Antibody variants against a bacterial acyl carrier protein

This site on bacterial acyl carrier protein mixes exposed hydrophobic side chains with many aspartates and glutamates. An antibody must cover the greasy surface while offsetting the cost of taking water away from the charges beside it. All structures and outcomes here come from computation, and none has been tested experimentally.

Target sequence: MNFEDVKKIIVDTLGCDEDKVTENASLTEDLEADSLDLVELHMALEDAIGTKIPDEVIAKLDTVGKVVAYLKENKVA

Starting antibody Fv: VH: QVQLVQSGAEVKKPGSSVKVSCKASGYTFTGYYMHWVRQAPGQGLEWMGIIEPKRGTEYYNQRFKGRVTITADESTSTAYMELSSLRSEDTAVYYCARQSLERYGFDYWGQGTLVTVSS VL: DIVMTQTPLSLSVTPGQPASISCRSSQSLRSKDGSNSVHWYLQKPGQSPQLLIYKASNRFSGVPDRFSGSGSGTDFTLKISRVEAEDVGVYYCMQTRRMPLTFGQGTKLEIK

In silico complex, binder last:
């Protein structure tokens, strides 16, 4: 998955401005995700890679760039 | 009528585990998040974690650091909370509470389950 | 973690008089849609908590209109315009802006 694929997932899930989705953007600070937004994003990311992501792992993925890096390394199909 | 009915009170020894059930009725179980909250005697409320019941996606309060496991069984409309490595300070009333996907607060709560941990 | 601080911790009110409870958060609770992710509960003696106010100012279904909530950002208030005997219990604010979800310490309301 590339940055643009992940960006689409984030925009679709969070309903945030597309132009705010940059590599260093903080999910909570810059994209303003609340607690339930993060649960919804977690589910969307699992769908995208076809496998479960432990909550202690997802909690560390606090920027868009970290999310992209994780998905590049862990996509099964 | 929305109801959340929890399993009965338990007395446990330190080091053991407890699993509390919460059976939901009167609504579509998979349409709402389920939370677990505890209250030590004479104390305030402490959030333990959340589950999305259709997918089983969960988040935990890190204060419990791998001791809590929250699960859901869609076929029985029942959520579970398991707390392991029990300590005396885990003596509390444990509540389940639902929250709508529209991000209201916790609109319905179970009756609570007293778990007593005594040495 | 977001700390929720309630004041006062105890309140004794003559029936028919107003009551006011403050809740302050250590961080802003304002979400991207402009709403505030703070909710108020009443726990009557021997009962489970019950939802009164969601998103700072919205009364939950069936809650009497003598209960109101206000505030934004970090400062929130629950008001009871005329306290009744059935309002006795402990009031909690709770934030849902960030994990972990956190409650205030509680405010015990008594009738004098």
């Amino acid at each position: 998955m590339n940055f643009e694929d992940v960006k689409k997932i984030i925009v679709d899930t969070l309903g945030c401005d597309e132009d705010k989705v940059t590599e260093n953007a903080s999910l909570t600070e810059d994209l303003e995700a609340d607690s339930l937004d993060l649960v919804e994003l977690h589910m969307a990311l699992e769908d995208a890679i076809g496998t479960k992501i432990p909550d202690e792992v997802i909690a560390k993925l606090d920027t868009v760039g970290k999310v992209v890096a994780y998905l590049k390394e862990n996509k099964v199909a | 009528q929305v109801q959340l009915v929890q399993s009965g009170a338990e007395v446990k020894k330190p080091g053991s585990s407890v699993k509390v059930s919460c059976k939901a009725s009167g609504y579509t179980f998979t349409g709402y998040y389920m939370h677990w909250v505890r209250q030590a005697p004479g104390q305030g409320l402490e959030w333990m974690g959340i589950i999305e019941p259709k997918r089983g996606t969960e988040y935990y309060n890190q204060r419990f650091k791998g001791r809590v496991t929250i699960t859901a069984d869609e076929s029985t409309s029942t959520a579970y909370m398991e707390l392991s490595s029990l300590r005396s300070e885990d003596t509390a009333v444990y509540y389940c509470a639902r929250q709508s996907l529209e991000r209201y607060g916790f609109d319905y709560w179970g009756q609570g389950t007293l778990v007593t941990v005594s040495s | 973690d977001i700390v929720m601080t309630q004041t006062p911790l105890s309140l004794s009110v003559t029936p028919g008089q107003p009551a006011s409870i403050s809740c302050r958060s250590s961080q802003s609770l304002r979400s991207k849609d402009g709403s505030n992710s703070v909710h108020w509960y009443l726990q009557k003696p021997g009962q489970s908590p019950q939802l009164l106010i969601y998103k700072a100012s919205n009364r939950f279904s069936g809650v009497p209109d003598r209960f109101s909530g206000s505030g934004s950002g970090t400062d929130f208030t629950l008001k009871i315009s005329r306290v009744e005997a059935e309002d006795v219990g402990v009031y909690y604010c709770m934030q849902t802006r960030r994990m972990p979800l956190t409650f205030g310490q509680g405010t015990k309301l008594e009738i004098k």

H: and L: mark the antibody's heavy and light chains, each numbered sequentially. Residues without a prefix belong to the target.

1. Q: How does L:p.Arg98Tyr, in CDR-L3, compare with the starting design? A: It is superior by the score and becomes the current lead. Arginine hydrogen-bonds to Thr28 and forms a salt bridge with Glu29, whereas tyrosine both hydrogen-bonds to Glu29 and rests against it. That packing may help, as may new heavy-chain hydrogen bonds to Lys52 and Asp55.

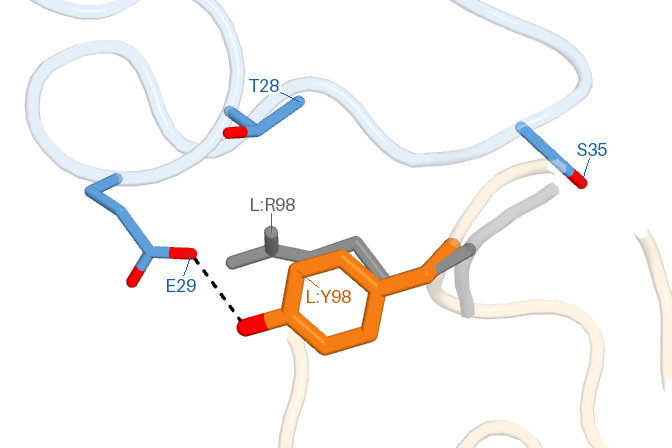
L:p.Arg98Tyr, with the old side chain gray, the new one orange, and target residues Thr28, Glu29 and Ser35 blue. Each close-up shows one of several predicted models, with close polar atoms joined by dashes; some don't hold up in repeat predictions, and the text doesn't count them.

2. Q: What does H:p.Arg103Gln do in CDR-H3? A: By the score, this variant is inferior to the current lead. Arginine pairs with Asp34, Asp37 and Glu40 and lies against Leu36. Glutamine keeps no stable contact, probably because it is too short and lacks the charge this acidic cluster attracts.

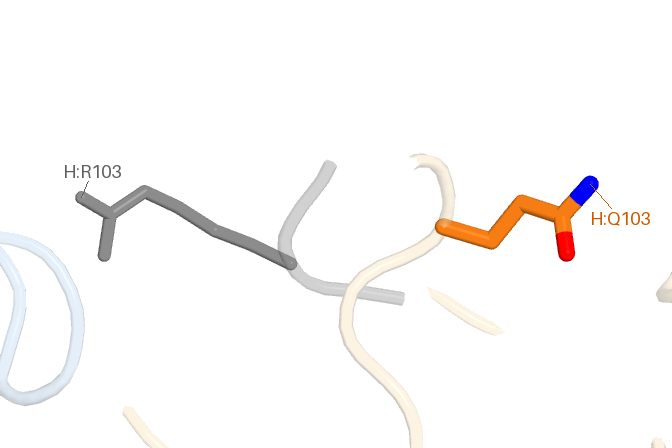
H:p.Arg103Gln, with the previous binder overlaid on the new pose.

3. Q: How does H:p.Arg55Lys fare in CDR-H2? A: It is far inferior by the score. Arginine packs against Met43 and forms a salt bridge with Asp47, while the lysine variant cannot be placed reliably. Since both are positive, arginine's reach or flat guanidinium group may be what counts.

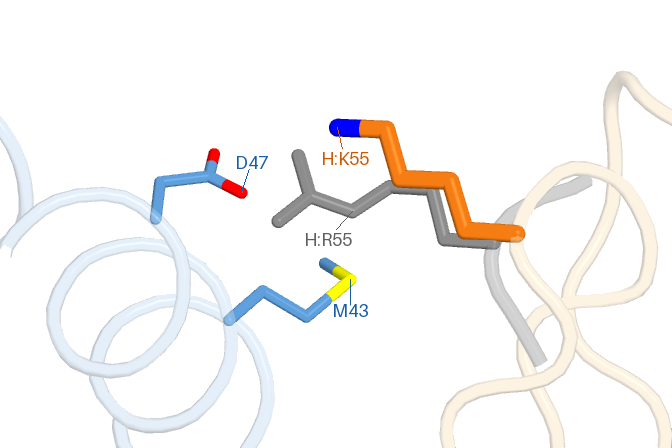
H:p.Arg55Lys overlaid on the earlier pose, with Met43 and Asp47.

4. Q: What follows from combining H:p.Arg55Tyr and H:p.Arg103Tyr? A: The score rates the pair inferior. H:Tyr55 still meets Asp47 through packing and a hydrogen bond, but H:Tyr103 finds no lasting partner. The salt bridges of both arginines disappear, a plausible cost that cannot be divided between the changes.

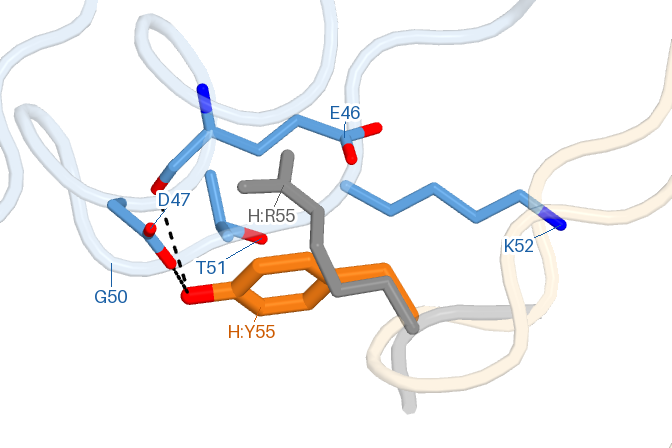
H:p.Arg55Tyr near Glu46, Asp47 and Lys52, with the previous binder overlaid on the new pose.

5. Q: Where does L:p.Tyr98Gln rank? A: It comes out inferior by the score. Glutamine only brushes Ser35, giving up tyrosine's hydrogen bond and packing with Glu29. A flexible polar group apparently cannot stand in for the ring.

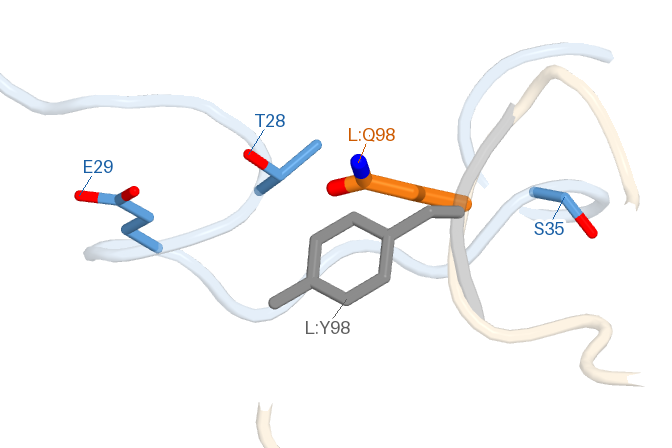
L:p.Tyr98Gln with Thr28, Glu29 and Ser35.

6. Q: What is the effect of L:p.Arg97His in CDR-L3? A: The variant is inferior by the score. Arginine hydrogen-bonds to the backbone of Thr28 and Ala33, while its own backbone bonds to that of Ser35. Histidine may be too short to span this loop, though its pose is too uncertain to tell.

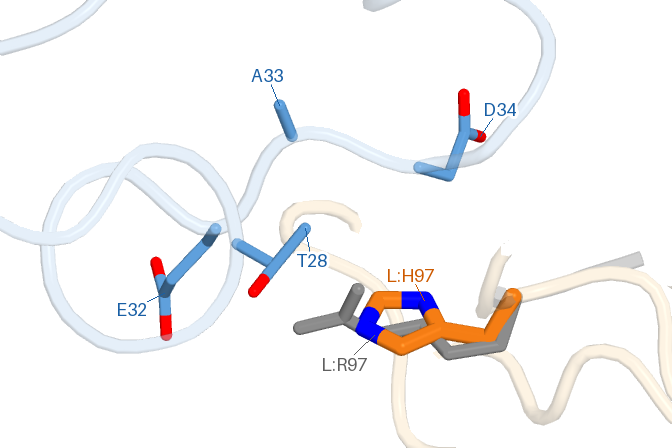
L:p.Arg97His with Thr28, Glu32, Ala33 and Asp34.

7. Q: How does L:p.Arg97Tyr compare with the current lead? A: By the score, it is inferior. Tyrosine keeps the Ser35 backbone bond and leans on Asp34, but the bonds to Thr28 and Ala33 vanish. The pose also shifts, costing heavy-chain packing on Val39 and Met43, which suggests that arginine helps position the whole antibody.

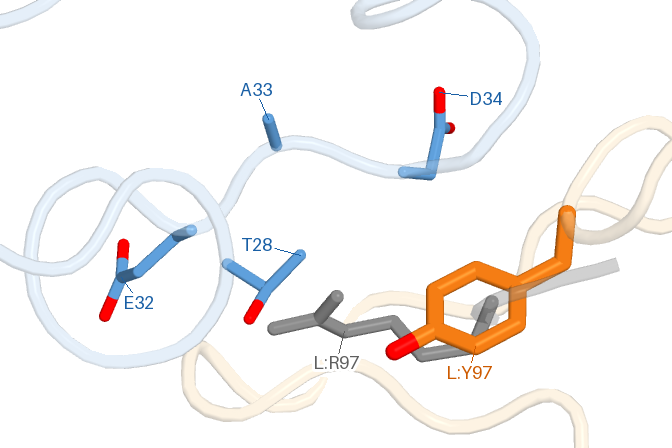
L:p.Arg97Tyr with Thr28, Glu32, Ala33 and Asp34.

8. Q: What happens with L:p.Lys32Leu in CDR-L1? A: The score marks it as far inferior. Lysine donates a hydrogen bond to the Leu14 backbone and lies along Glu32. The leucine variant yields no trustworthy pose, plausibly because it offers this acidic edge neither a side-chain donor nor a positive charge.

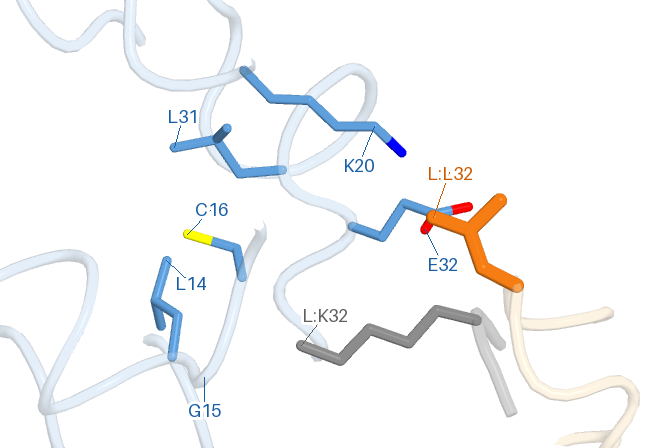
L:p.Lys32Leu overlaid on the earlier pose, with nearby residues including Leu14 and Glu32.

9. Q: How does H:p.Ile50Val fare in CDR-H2? A: It is inferior by the score. Isoleucine packs against Val39, and valine is one carbon smaller. That contact may matter in this design, but the variant's placement is too doubtful to show why.

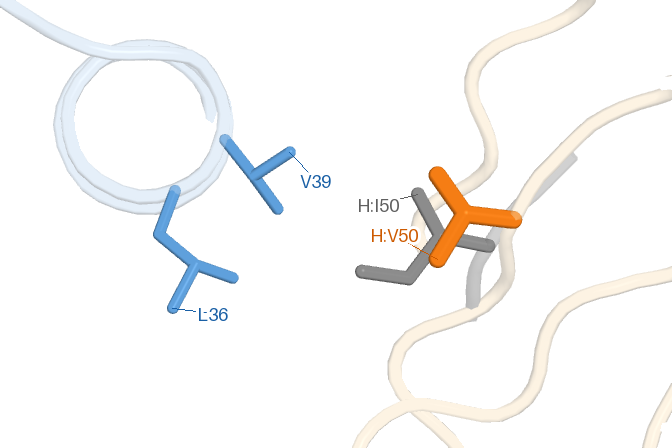
H:p.Ile50Val with Leu36 and Val39.

10. Q: What does L:p.Met99Asn do in CDR-L3? A: The result is inferior by the score. Methionine sits against Ser35, whereas the shorter, polar asparagine only grazes Ser35 and Val39. The antibody moves and loses heavy-chain contacts with Val39 and Met43, so nonpolar bulk here may steady the pose.

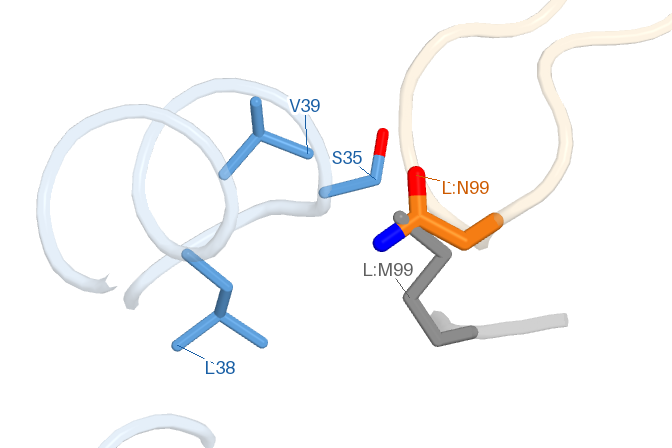
L:p.Met99Asn with Ser35, Leu38 and Val39.

11. Q: What follows from combining H:p.Glu58Thr in CDR-H2 and L:p.Ser37Leu in CDR-L1? A: Far superior by the score, this variant becomes the current lead. Where glutamate only skims His42, Lys52 and Asp55, threonine hydrogen-bonds to Asp55 and, through its backbone, to His42. Leucine packs against Asp34, where serine has no stable contact. Removing a negative charge near Asp55 and filling a gap could both help, but neither change is tested alone.

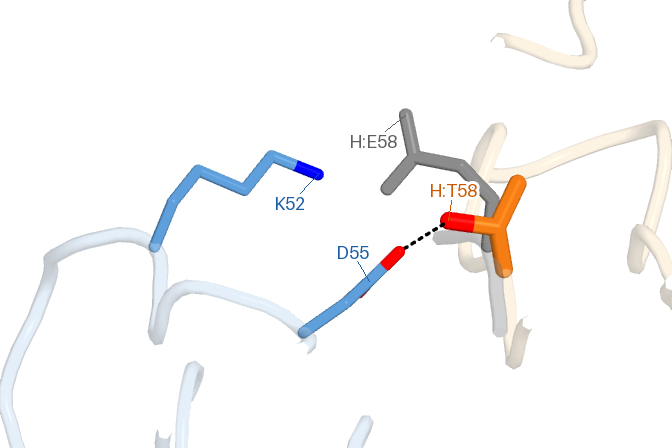
H:p.Glu58Thr with Lys52 and Asp55.

12. Q: Where does H:p.Leu101Lys, in CDR-H3, rank? A: It is superior by the score and is carried forward as the current lead. Leucine has no consistent contact and lysine scarcely reaches Leu36, although H:Gln99 regains packing there. The contacts explain little, and longer-range attraction to the acidic target is one possibility.

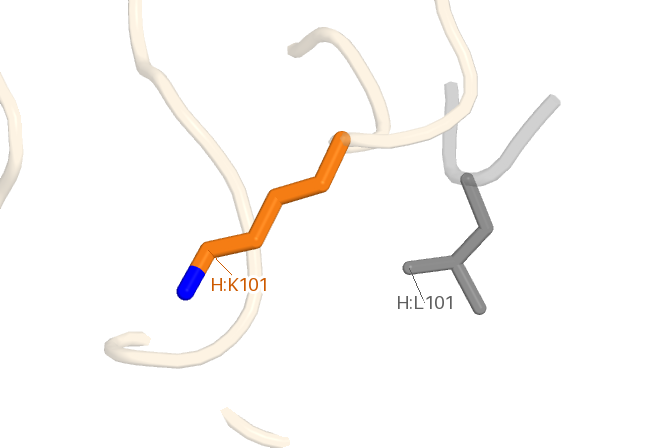
H:p.Leu101Lys, with the previous binder overlaid on the new pose.

13. Q: What happens with H:p.Ser100Asp in CDR-H3 plus L:p.Ser35Asp in CDR-L1? A: The pair is about level by the score, so the current lead stays. Before and after, the heavy-chain residue merely brushes Leu36 and the light-chain residue holds no steady contact. Their marginal placement may explain the tolerance, despite a lost backbone bond from H:Tyr60 to Asp55.

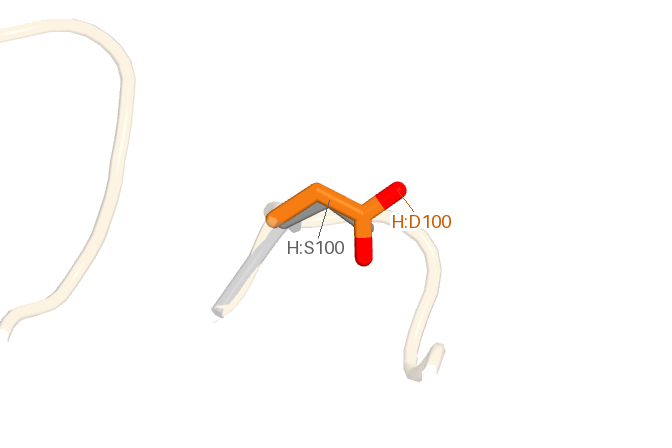
Close-up of H:p.Ser100Asp.

14. Q: How do H:p.Gln99Asn in CDR-H3 and L:p.Tyr98Pro fare together? A: By the score, they are far inferior. Asparagine retains only a trace of glutamine's contact with Leu36. Proline gives up tyrosine's packing on Thr28 and Glu29 and its hydrogen bond to Glu29, and may also strain the loop. Either change, or both, could be responsible.

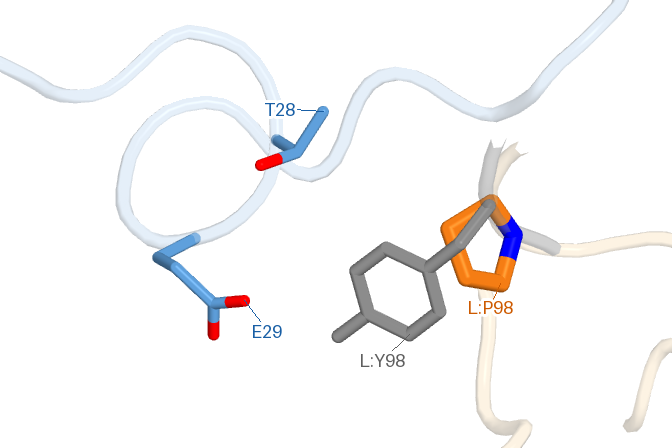
L:p.Tyr98Pro with Thr28 and Glu29.

15. Q: What is the effect of L:p.Met99Leu? A: The score is essentially unchanged, and methionine is retained. Leucine preserves the packing on Ser35 and adds Leu38, while heavy-chain contacts with Asp55 and Ala59 drop away. Either sizeable nonpolar side chain seems to suit this position.

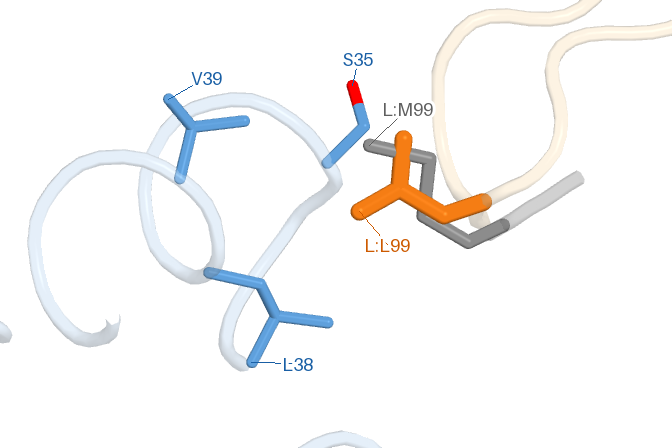
L:p.Met99Leu with Ser35, Leu38 and Val39.

16. Q: How does H:p.Ile50Val fare when made in the current lead? A: This time it is roughly equal by the score, and it is not adopted. Valine hardly reaches Val39, but H:Tyr33 now packs there. That compensation may be why the same change costs less here than in variant 9.

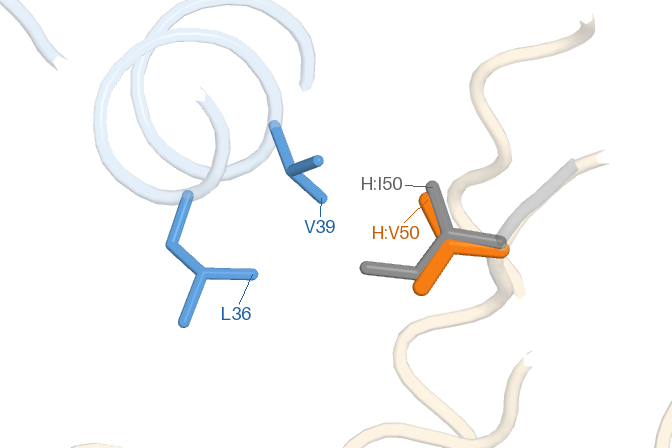
H:p.Ile50Val with Leu36 and Val39.

17. Q: Where does L:p.Tyr98Lys rank? A: It is inferior by the score. Lysine forms a salt bridge with Glu29 but loses the ring's packing on Thr28 and Glu29. Together with the arginine and glutamine results, this suggests that aromatic contact is worth more here than charge pairing.

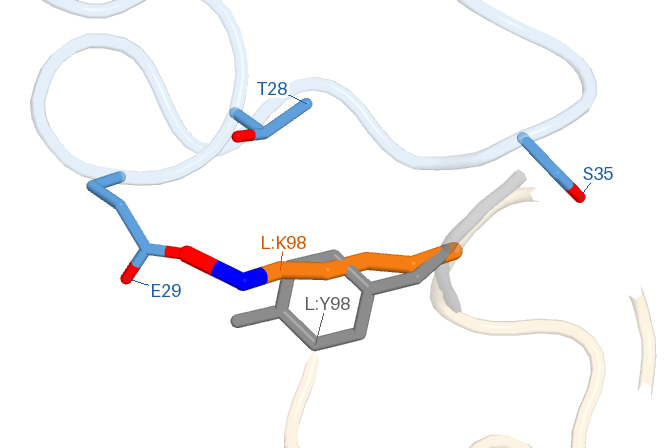
L:p.Tyr98Lys with Thr28, Glu29 and Ser35.

18. Q: What does L:p.Arg97Lys do? A: The score rates it inferior. The backbone bond with Ser35 survives, but those to Thr28 and Ala33 do not, and neighboring L:Tyr98 loses its packing. Arginine's long, branched set of donors appears to do what lysine, histidine and tyrosine cannot.

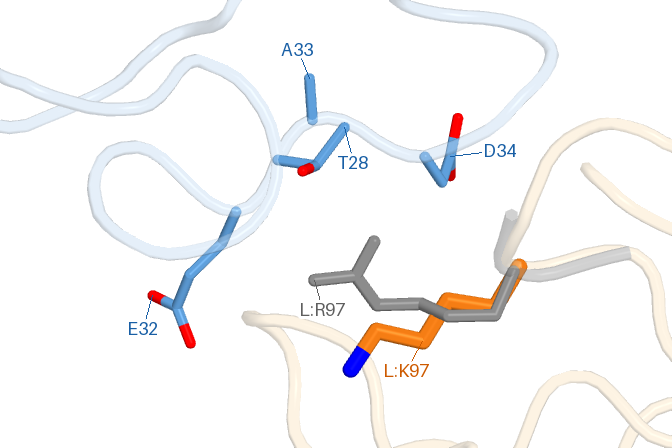
L:p.Arg97Lys with Thr28, Glu32, Ala33 and Asp34.

The best design overall is variant 12, carrying L:p.Arg98Tyr, H:p.Glu58Thr, L:p.Ser37Leu and H:p.Leu101Lys. It is far superior to the start by the score, and its interface is predicted with confidence.

Final sequence: VH: QVQLVQSGAEVKKPGSSVKVSCKASGYTFTGYYMHWVRQAPGQGLEWMGIIEPKRGTTYYNQRFKGRVTITADESTSTAYMELSSLRSEDTAVYYCARQSKERYGFDYWGQGTLVTVSS VL: DIVMTQTPLSLSVTPGQPASISCRSSQSLRSKDGSNLVHWYLQKPGQSPQLLIYKASNRFSGVPDRFSGSGSGTDFTLKISRVEAEDVGVYYCMQTRYMPLTFGQGTKLEIK

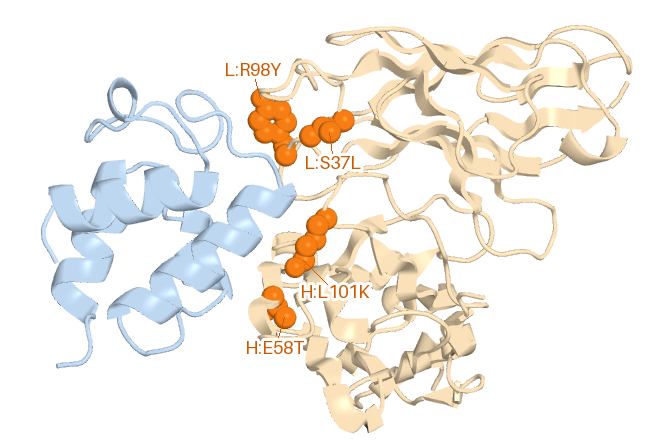
The final complex, with the target pale blue, the binder pale orange, and side chains that differ from the start as orange spheres.

Against this target, the predictions favor positive side chains in specific places: H:Arg103 at Asp34 and Asp37, H:Arg55 at Asp47, L:Lys32 near Glu32 and Asp37, and L:Arg97 along the backbone of Thr28 and Ala33. Lysine is also favored at H:101, despite little direct contact. Beside Glu29, however, they prefer L:Tyr98, which both packs and hydrogen-bonds, over either arginine or lysine.

In the model, H:Tyr33 and H:Gln99 cover Leu36, H:Ile50 covers Val39, and other CDR-H2 residues cover His42, Met43, Ile58 and Ala59. The predictions favor methionine or leucine at L:99 and, as a pair, small polar H:Thr58 and nonpolar L:Leu37. They argue against treating lysine as equivalent to arginine, neutralizing the contacting positive residues, or replacing well-packed side chains with smaller polar ones.